User: The target is pyridoxamine 5'-phosphate oxidase from Gammaproteobacteria.

Target sequence: MKVLRSSSWKEREIFSFLNSIEVPMRIAANADNCPLICSIWFKFDQGSQIIMGATQGSSRLSQILQKTSKCAFEISTNNTPYRGVRGQAQVTLGKDNAKETLQVLIDRYLGDTNNDLANWLMNRADKEVLIELRPDWISSWDYSSRM

Starting minibinder: SELLLDIVEEIINKFRSMDDDAEIEVEIDEGDNAALITMDDEDGQILIFVLIKNGELKIQFASYMKDSPFVLEVVEEVREKYQKKVEEEDEESS

In silico complex, binder last:
């Protein structure tokens, strides 16, 4: 993974952040008139260095990503201390292991207190499409010492 | 149910009051009497799930939104307006 020189964090800290953070990733992809920005749940596979997400196959994001193979992304804290990562990636859609990946994402972002939503999402897992981001570059910022 | 649709419309209207141009996605499941409402705004993703089951109005949202004043306000206002109506409909159909 190419870490920019301007990055506040080196690769190890970036991996730690990606493995631990529980806020959605913002993904930006070119649409006809203007880029679409939307949020998706993600997990990071450190071995492959792939950021993995999921969306419904009929979603607007899925439709856009069928026509474009590049995106930008950002993952950052919603509360102090403000810190995060951003980058640009190659993006592909897939269906292998979509149900298993969705279960991991549900556990990560809903926890054990949202059982009705979790069950409802799993009942729709047949329609899920995997989104795989392979970063071309990544950078980070960390305002912890200023807060 | 018609009550579910009324609740969904109420939530959409509250989202629109914040941002007329917000990208709102709504997935309604009349079979399960449930709906998922998603909006992306400048502060991040908002995700609200509504379920009417066994006379209970259940409203759930993702764990990362637990400190959002807007989400908490929307949830509280919908519960105040609709919880009793949900209970009354269940009693009439039981």
């Amino acid at each position: 993974m190419k870490v920019l020189r301007s990055s506040s964090w080196k690769e190890r800290e970036i991996f730690s952040f990606l493995n631990s953070i529980e806020v959605p990733m913002r993904i930006a992809a070119n649409a006809d008139n203007c880029p679409l920005i939307c949020s998706i749940w993600f997990k990071f596979d450190q071995g492959s260095q792939i950021i993995m997400g999921a969306t419904q196959g009929s979603s607007r994001l899925s439709q856009i990503l069928q026509k474009t193979s590049k995106c930008a992304f950002e993952i950052s804290t919603n509360n102090t201390p403000y810190r995060g990562v951003r980058g640009q990636a190659q993006v592909t859609l897939g269906k292998d292991n979509a149900k298993e990946t969705l279960q991991v994402l549900i556990d990560r972002y809903l926890g054990d207190t949202n059982n009705d939503l979790a069950n409802w999402l799993m009942n729709r897992a047949d329609k899920e499409v995997l989104i795989e981001l392979r970063p071309d570059w990544i950078s980070s910022w960390d305002y912890s010492s200023r807060m | 149910s018609e009550l579910l649709l009324d609740i969904v419309e109420e939530i959409i209207n509250k989202f629109r009051s914040m941002d007329d141009d917000a990208e709102i996605e709504v997935e309604i499941d009349e079979g399960d009497n449930a709906a998922l409402i998603t909006m992306d705004d400048e502060d991040g993703q908002i995700l609200i799930f509504v379920l009417i089951k066994n006379g209970e109005l259940k409203i759930q949202f993702a764990s990362y939104m637990k400190d959002s004043p807007f989400v908490l306000e929307v949830v509280e206002e919908v519960r105040e307006k609709y919880q009793k109506k949900v209970e009354e409909e269940d009693e009439e159909s039981s």

Advisor: Every structure and outcome here is a prediction, with no binding measurements behind it.

User: The first design changes the binder's aspartate 32 to serine, leucine 36 to arginine and alanine 62 to methionine. Asp32 and Leu36 lie against target Trp120, while Ala62 grazes target Tyr109 and Leu110. What happens?

Advisor: It ranks far lower, so the starting design remains the parent. No reliable binding arrangement emerges. Arginine may suit the hydrophobic surface around Trp120 poorly, but any of the substitutions could be responsible.

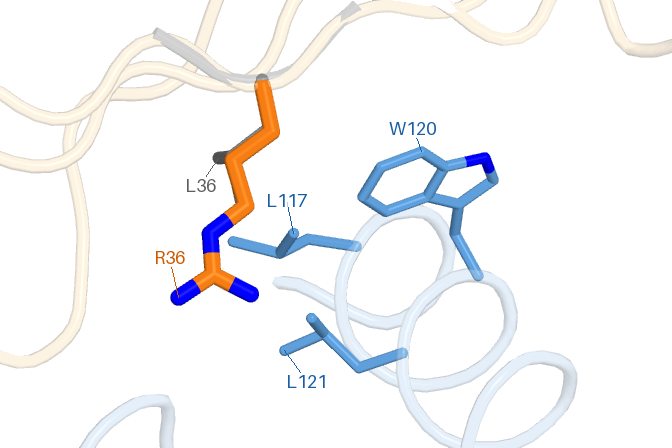
Leucine 36 to arginine, overlaid on the parent's pose near target Leu117, Trp120 and Leu121, with the old side chain gray, the new one orange and target residues blue. Here and below, any dashes link polar atoms that lie close in one sampled model; the discussion ignores those that don't recur across predictions.

User: What about glutamate 25 to tyrosine, phenylalanine 49 to leucine and tyrosine 64 to phenylalanine? Glu25 has no lasting contact, Phe49 rests on target Asp116, Leu117 and Trp120, and Tyr64 meets target Pro24 and Tyr109.

Advisor: These are expected to hurt badly, and the binder's placement becomes uncertain. Leucine may cover the target helix less well than a ring, though that effect isn't isolated.

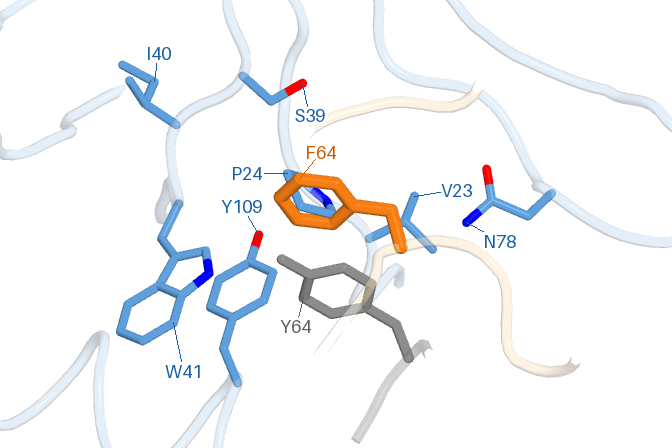
Tyrosine 64 to phenylalanine, overlaid on the parent's pose near target Pro24, Trp41 and Tyr109.

User: And phenylalanine 49 to histidine, leucine 51 to phenylalanine and aspartate 67 to proline? Phe49 and Leu51 both touch target Asp116, while Asp67 holds no contact.

Advisor: The combination is predicted to be very harmful, again without a trustworthy pose. A more polar ring beside a bulkier neighbor could disrupt the fit, or proline could distort the binder's loop.

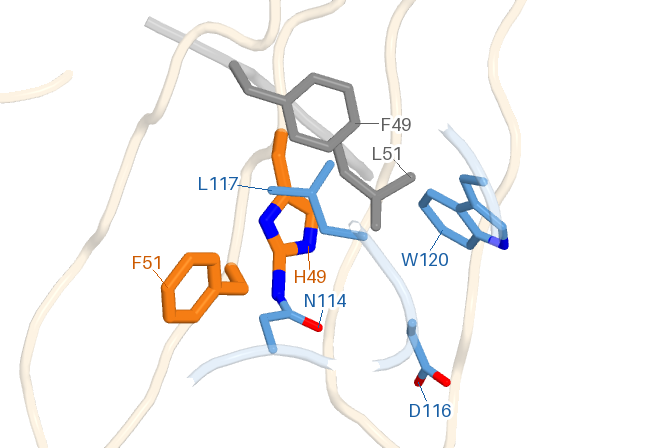
Phenylalanine 49 to histidine and leucine 51 to phenylalanine, near target Asp116, Leu117 and Trp120.

User: What does glutamine 60 to glutamate do? This binder strand residue touches target Asn114 and hydrogen-bonds to Asp116 and the Leu117 backbone.

Advisor: It ranks far higher and becomes the parent. Glu60 hydrogen-bonds to the backbone of target Asn115, Asp116 and Leu117, at the start of a helix. Exposed NH groups there suit a carboxylate, which probably outweighs repulsion from Asp116. Binder Leu36 also gains contact with Leu117, although Ser63 loses its bonds to target Tyr109.

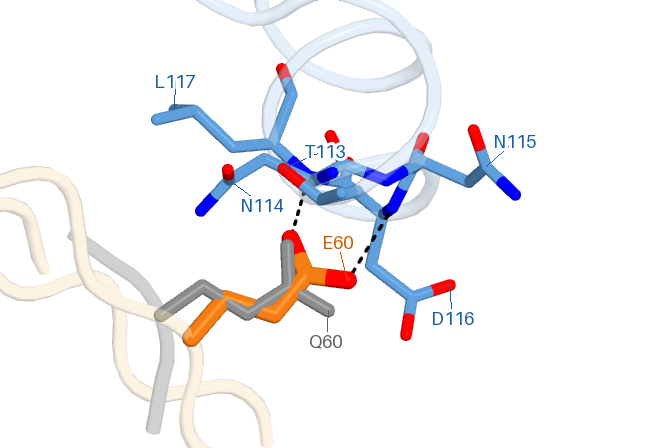
Glutamine 60 to glutamate, beside target Asn114, Asn115, Asp116 and Leu117.

User: Suppose the binder takes glutamate 42 to tyrosine, glutamine 45 to tyrosine and glutamate 60 to threonine. Glu42 brushes target Arg26, Gln45 brushes Pro24, Ser39 and Trp41, and Glu60 caps that helix.

Advisor: The set is predicted to be harmless but no better, so the parent stays. Thr60 trades the backbone bonds for one to target Asn114, Tyr45 settles against Pro24 and Ser39, and Tyr42 makes no lasting contact. Gains and losses may cancel.

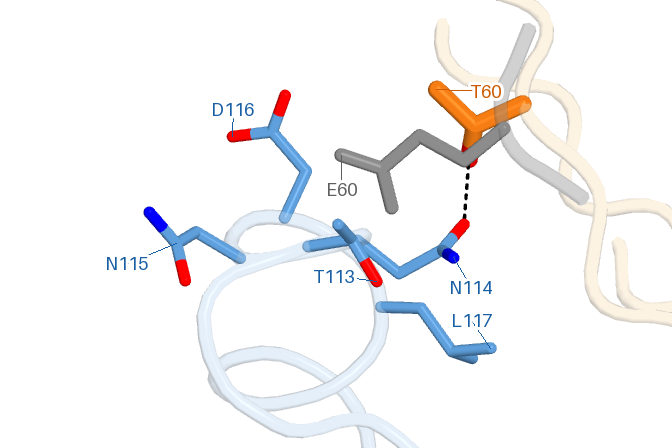
Glutamate 60 to threonine, near target Asn114, Asn115, Asp116 and Leu117.

User: How does phenylalanine 49 to tryptophan fare, where the binder's ring sits against target Asp116, Leu117 and Trp120?

Advisor: This one ranks lower. Trp49 touches the same residues, but binder Leu36 loses target Leu117 and binder Leu51 loses Asp116. The larger ring seems to hold its neighbors off the helix.

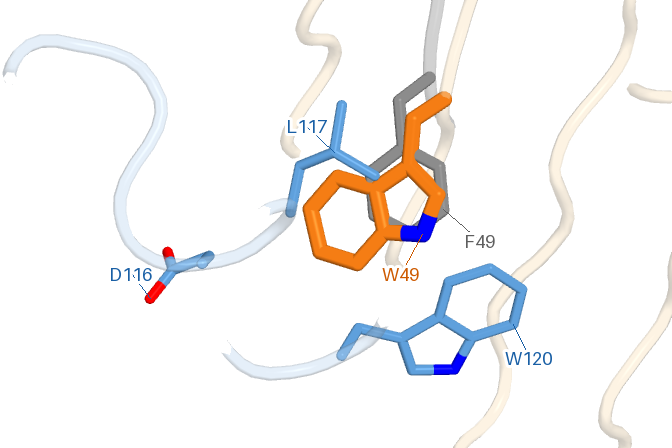
Phenylalanine 49 to tryptophan, against target Asp116, Leu117 and Trp120.

User: What about glutamate 27 to asparagine, tyrosine 64 to arginine and aspartate 67 to glutamate? Glu27 touches target Trp120 and pairs with Arg124, Tyr64 contacts Pro24, Asn78 and Tyr109, and Asp67 skims Asn79.

Advisor: They are expected to hurt greatly. Arg64 forms a salt bridge with target Glu22 but gives up Pro24 and Asn78. Asn27 loses the Arg124 pairing, and Glu67 holds no contact. The new charge pair apparently cannot repay the combined losses.

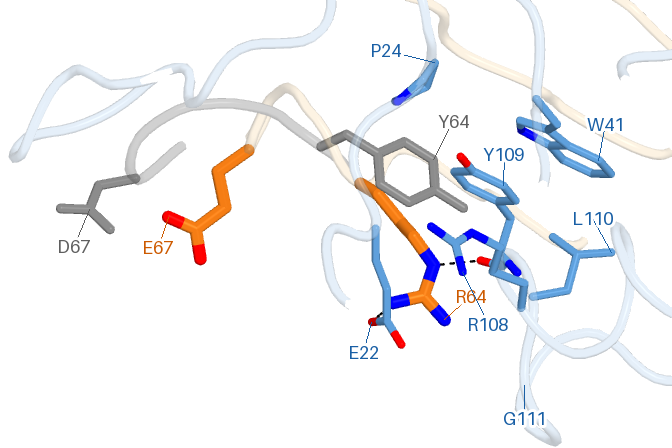
Tyrosine 64 to arginine and aspartate 67 to glutamate, near target Glu22, Pro24 and Tyr109.

User: And glutamate 27 to aspartate, aspartate 40 to tyrosine and glutamate 60 to tyrosine? Glu27 pairs with target Arg124, Asp40 bonds to Arg26 and Ser39, and Glu60 to the helix backbone.

Advisor: The design ranks far lower, and the binder shifts position. Asp27 keeps its salt bridge, but Tyr40 loses both partners, and Tyr60 leans on target Asn115 and Leu117 without hydrogen bonds. Removing both polar anchors together is a plausible cause.

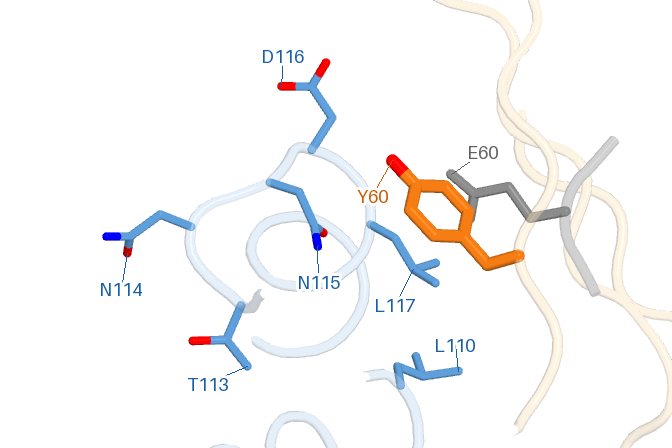
Glutamate 60 to tyrosine, near target Asn114, Asn115, Asp116 and Leu117.

User: Binder Leu51 touches only target Asp116. What comes of leucine 51 to asparagine?

Advisor: It is predicted to be very harmful. Asn51 makes no stable contact, binder Leu36 loses target Leu117, and binder Glu60 loses its bond to Asn115. Leucine's nonpolar bulk probably helps seat the surrounding side chains.

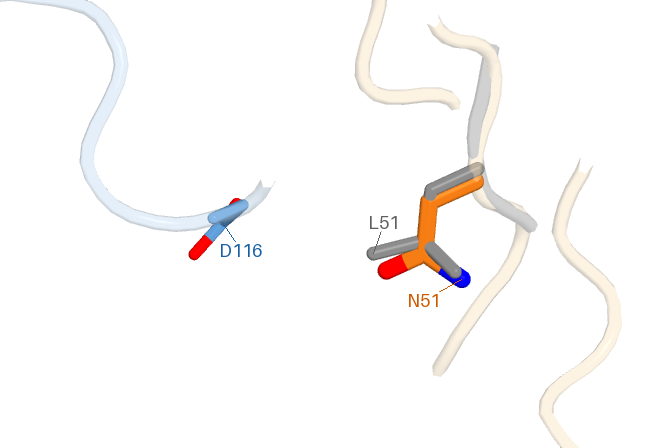
Leucine 51 to asparagine, beside target Asp116.

User: What if aspartate 29 to glutamine, phenylalanine 49 to tryptophan and methionine 65 to arginine come together? Asp29 and Phe49 touch target Trp120, and Met65 grazes Asn78 and Asn79.

Advisor: That design ranks far lower, with no dependable placement. Trp49 alone has a milder effect, so one or both of the other substitutions likely add to the cost.

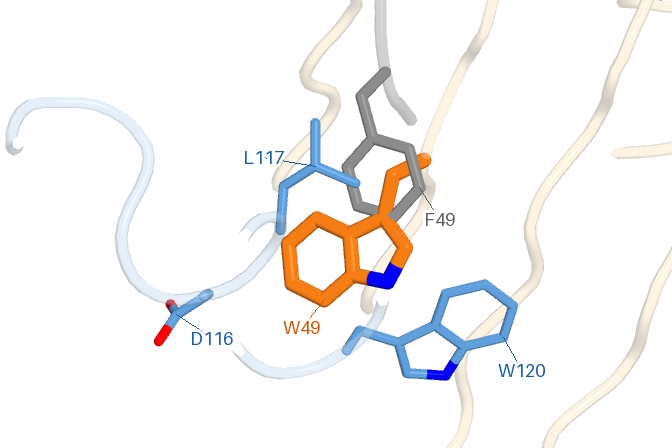
Phenylalanine 49 to tryptophan, shown with target Asp116, Leu117 and Trp120.

User: How about lysine 58 to arginine, tyrosine 64 to tryptophan and methionine 65 to valine? Lys58 pairs with target Asp116, Tyr64 lies against Pro24 and Tyr109, and Met65 skims Asn78 and Asn79.

Advisor: These are expected to help, and all pass into the new parent. Arg58 keeps the salt bridge and Val65 only brushes target Asn78. Trp64 retains Pro24 and Tyr109 and reaches target Trp41, to which binder Gln45 now hydrogen-bonds. The broader ring may fill this aromatic patch better, though the credit can't be divided.

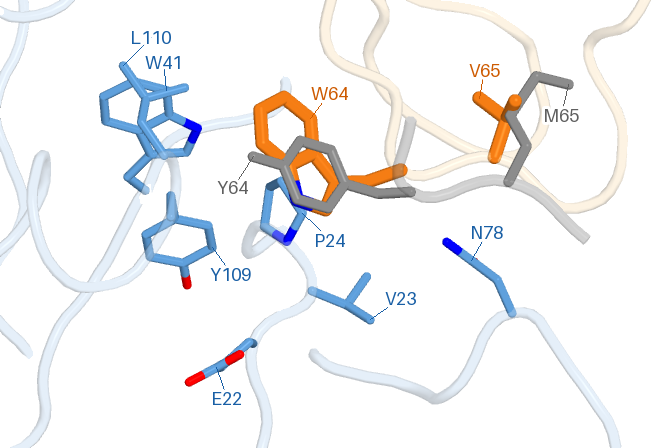
Tyrosine 64 to tryptophan and methionine 65 to valine, near target Pro24, Trp41, Asn78 and Tyr109.

User: What about serine 17 to alanine, glutamate 27 to phenylalanine and leucine 72 to lysine? Ser17 and Leu72 sit in binder helices without target contacts, while Glu27 touches target Trp120 and pairs with Arg124.

Advisor: The design ranks higher and takes over as parent. Phe27 lies against target Gln56 and Ser59 instead, and binder Glu25 gains Ser59 and a bond to the target's Arg60 backbone. This added surface may outweigh the lost salt bridge. Ala17 and Lys72 stay off the interface but could contribute through the fold.

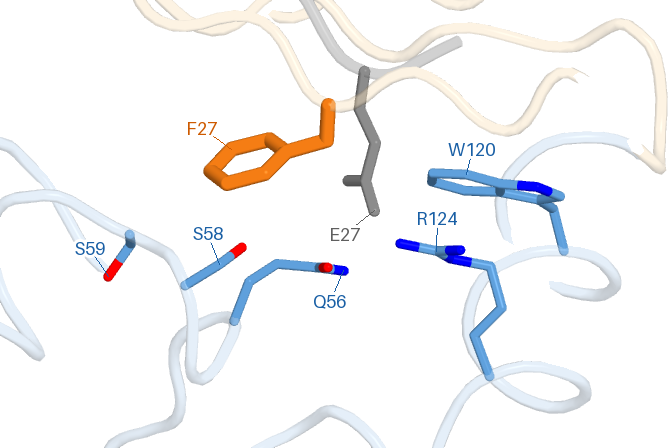
Glutamate 27 to phenylalanine, among target Gln56, Ser59, Trp120 and Arg124.

User: And glutamate 23 to arginine, phenylalanine 27 to leucine and aspartate 43 to valine? Glu23 pairs with target Arg60, Phe27 covers Gln56 and Ser59, and Asp43 grazes Arg26 and Asn78.

Advisor: They are predicted to be harmful. Arg23 swaps the salt bridge for a bond to the target's Ile37 backbone, Leu27 touches Gln56 and Trp120, and Val43 holds no contact. Binder Glu25 also loses target Ser59 and Arg60, so a looser hold on that region is a likely cause.

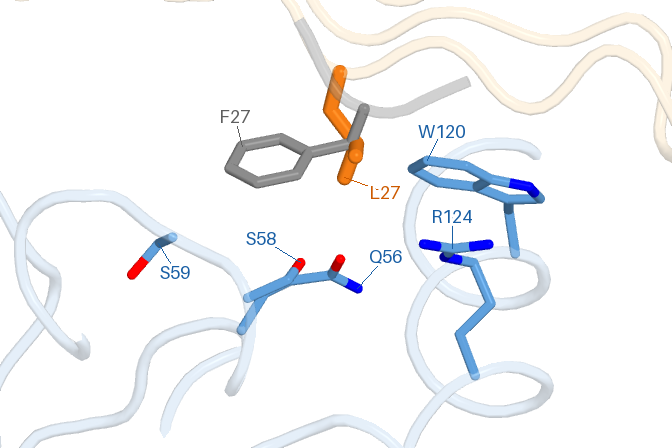
Phenylalanine 27 to leucine, near target Gln56, Ser59 and Trp120.

User: What does phenylalanine 49 to methionine do to the binder's fit against target Asp116, Leu117 and Trp120?

Advisor: It is expected to hurt severely. Met49 keeps all those partners, while binder Leu36 loses target Leu117 and binder Gln45 loses Pro24. Contacts alone hardly explain so large a drop; a flexible chain may support the interface less well than a rigid ring.

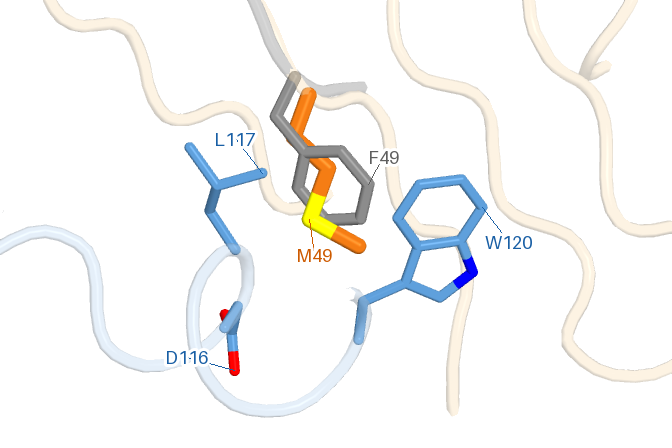
Phenylalanine 49 to methionine, against target Asp116, Leu117 and Trp120.

User: And phenylalanine 27 to methionine, where the binder's ring meets target Gln56 and Ser59?

Advisor: It ranks lower. Like leucine, methionine touches target Gln56 and Trp120 but misses Ser59, suggesting that the flat ring matters beyond its hydrophobicity. Binder Trp64 also loses its bond to the target's Tyr109 backbone.

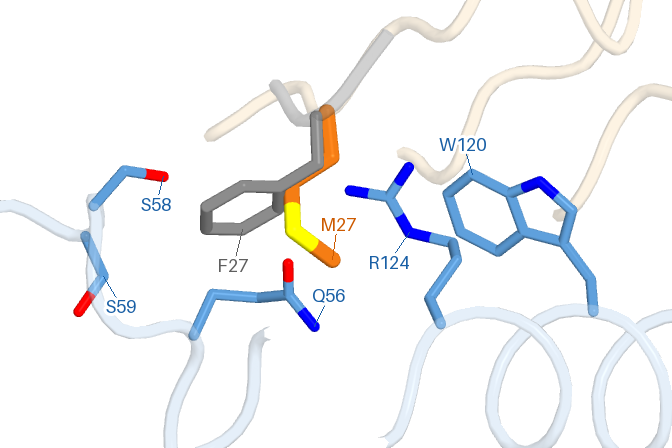
Phenylalanine 27 to methionine, near target Gln56, Ser59 and Trp120.

User: Which design is best overall?

Advisor: The parent carrying Ala17, Phe27, Arg58, Glu60, Trp64, Val65 and Lys72 ranks far higher than the start, and its interface is confidently predicted.

Its sequence: SELLLDIVEEIINKFRAMDDDAEIEVFIDEGDNAALITMDDEDGQILIFVLIKNGELRIEFASWVKDSPFVKEVVEEVREKYQKKVEEEDEESS

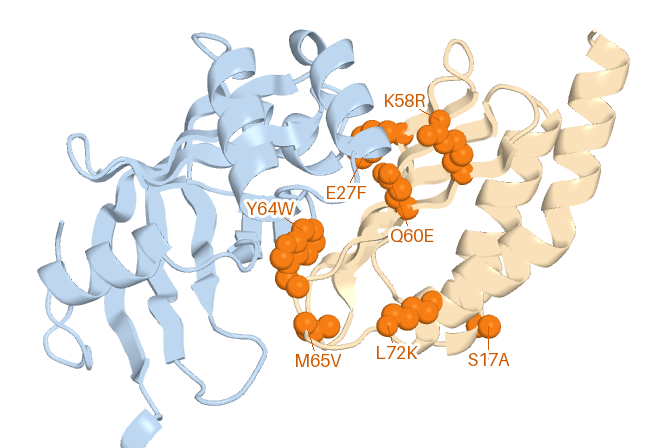
The final complex, with the target pale blue, the binder pale orange and side chains that differ from the start as orange spheres.

User: What does this target want from a binder?

Advisor: The predictions favor nonpolar cover for the target helix bearing Asp116, Leu117 and Trp120, supplied by binder Leu36, Phe49 and Leu51. At the start of that helix they favor glutamate over glutamine at binder position 60, to accept backbone hydrogen bonds, with a positive residue at 58 pairing with Asp116.

They also favor binder Phe27 against target Gln56 and Ser59 and, on evidence from combined substitutions only, binder Trp64 among target Pro24, Trp41 and Tyr109. Binder Asp40 and Gln45 add hydrogen bonds around target Ser39, while binder Glu23 and Asp29 pair with target Arg60 and Arg124.

The clearest things to avoid in the binder, as modelled, are tryptophan or methionine at 49, asparagine at 51 and methionine at 27. At position 49 especially, shape appears to matter even when the contacts stay the same.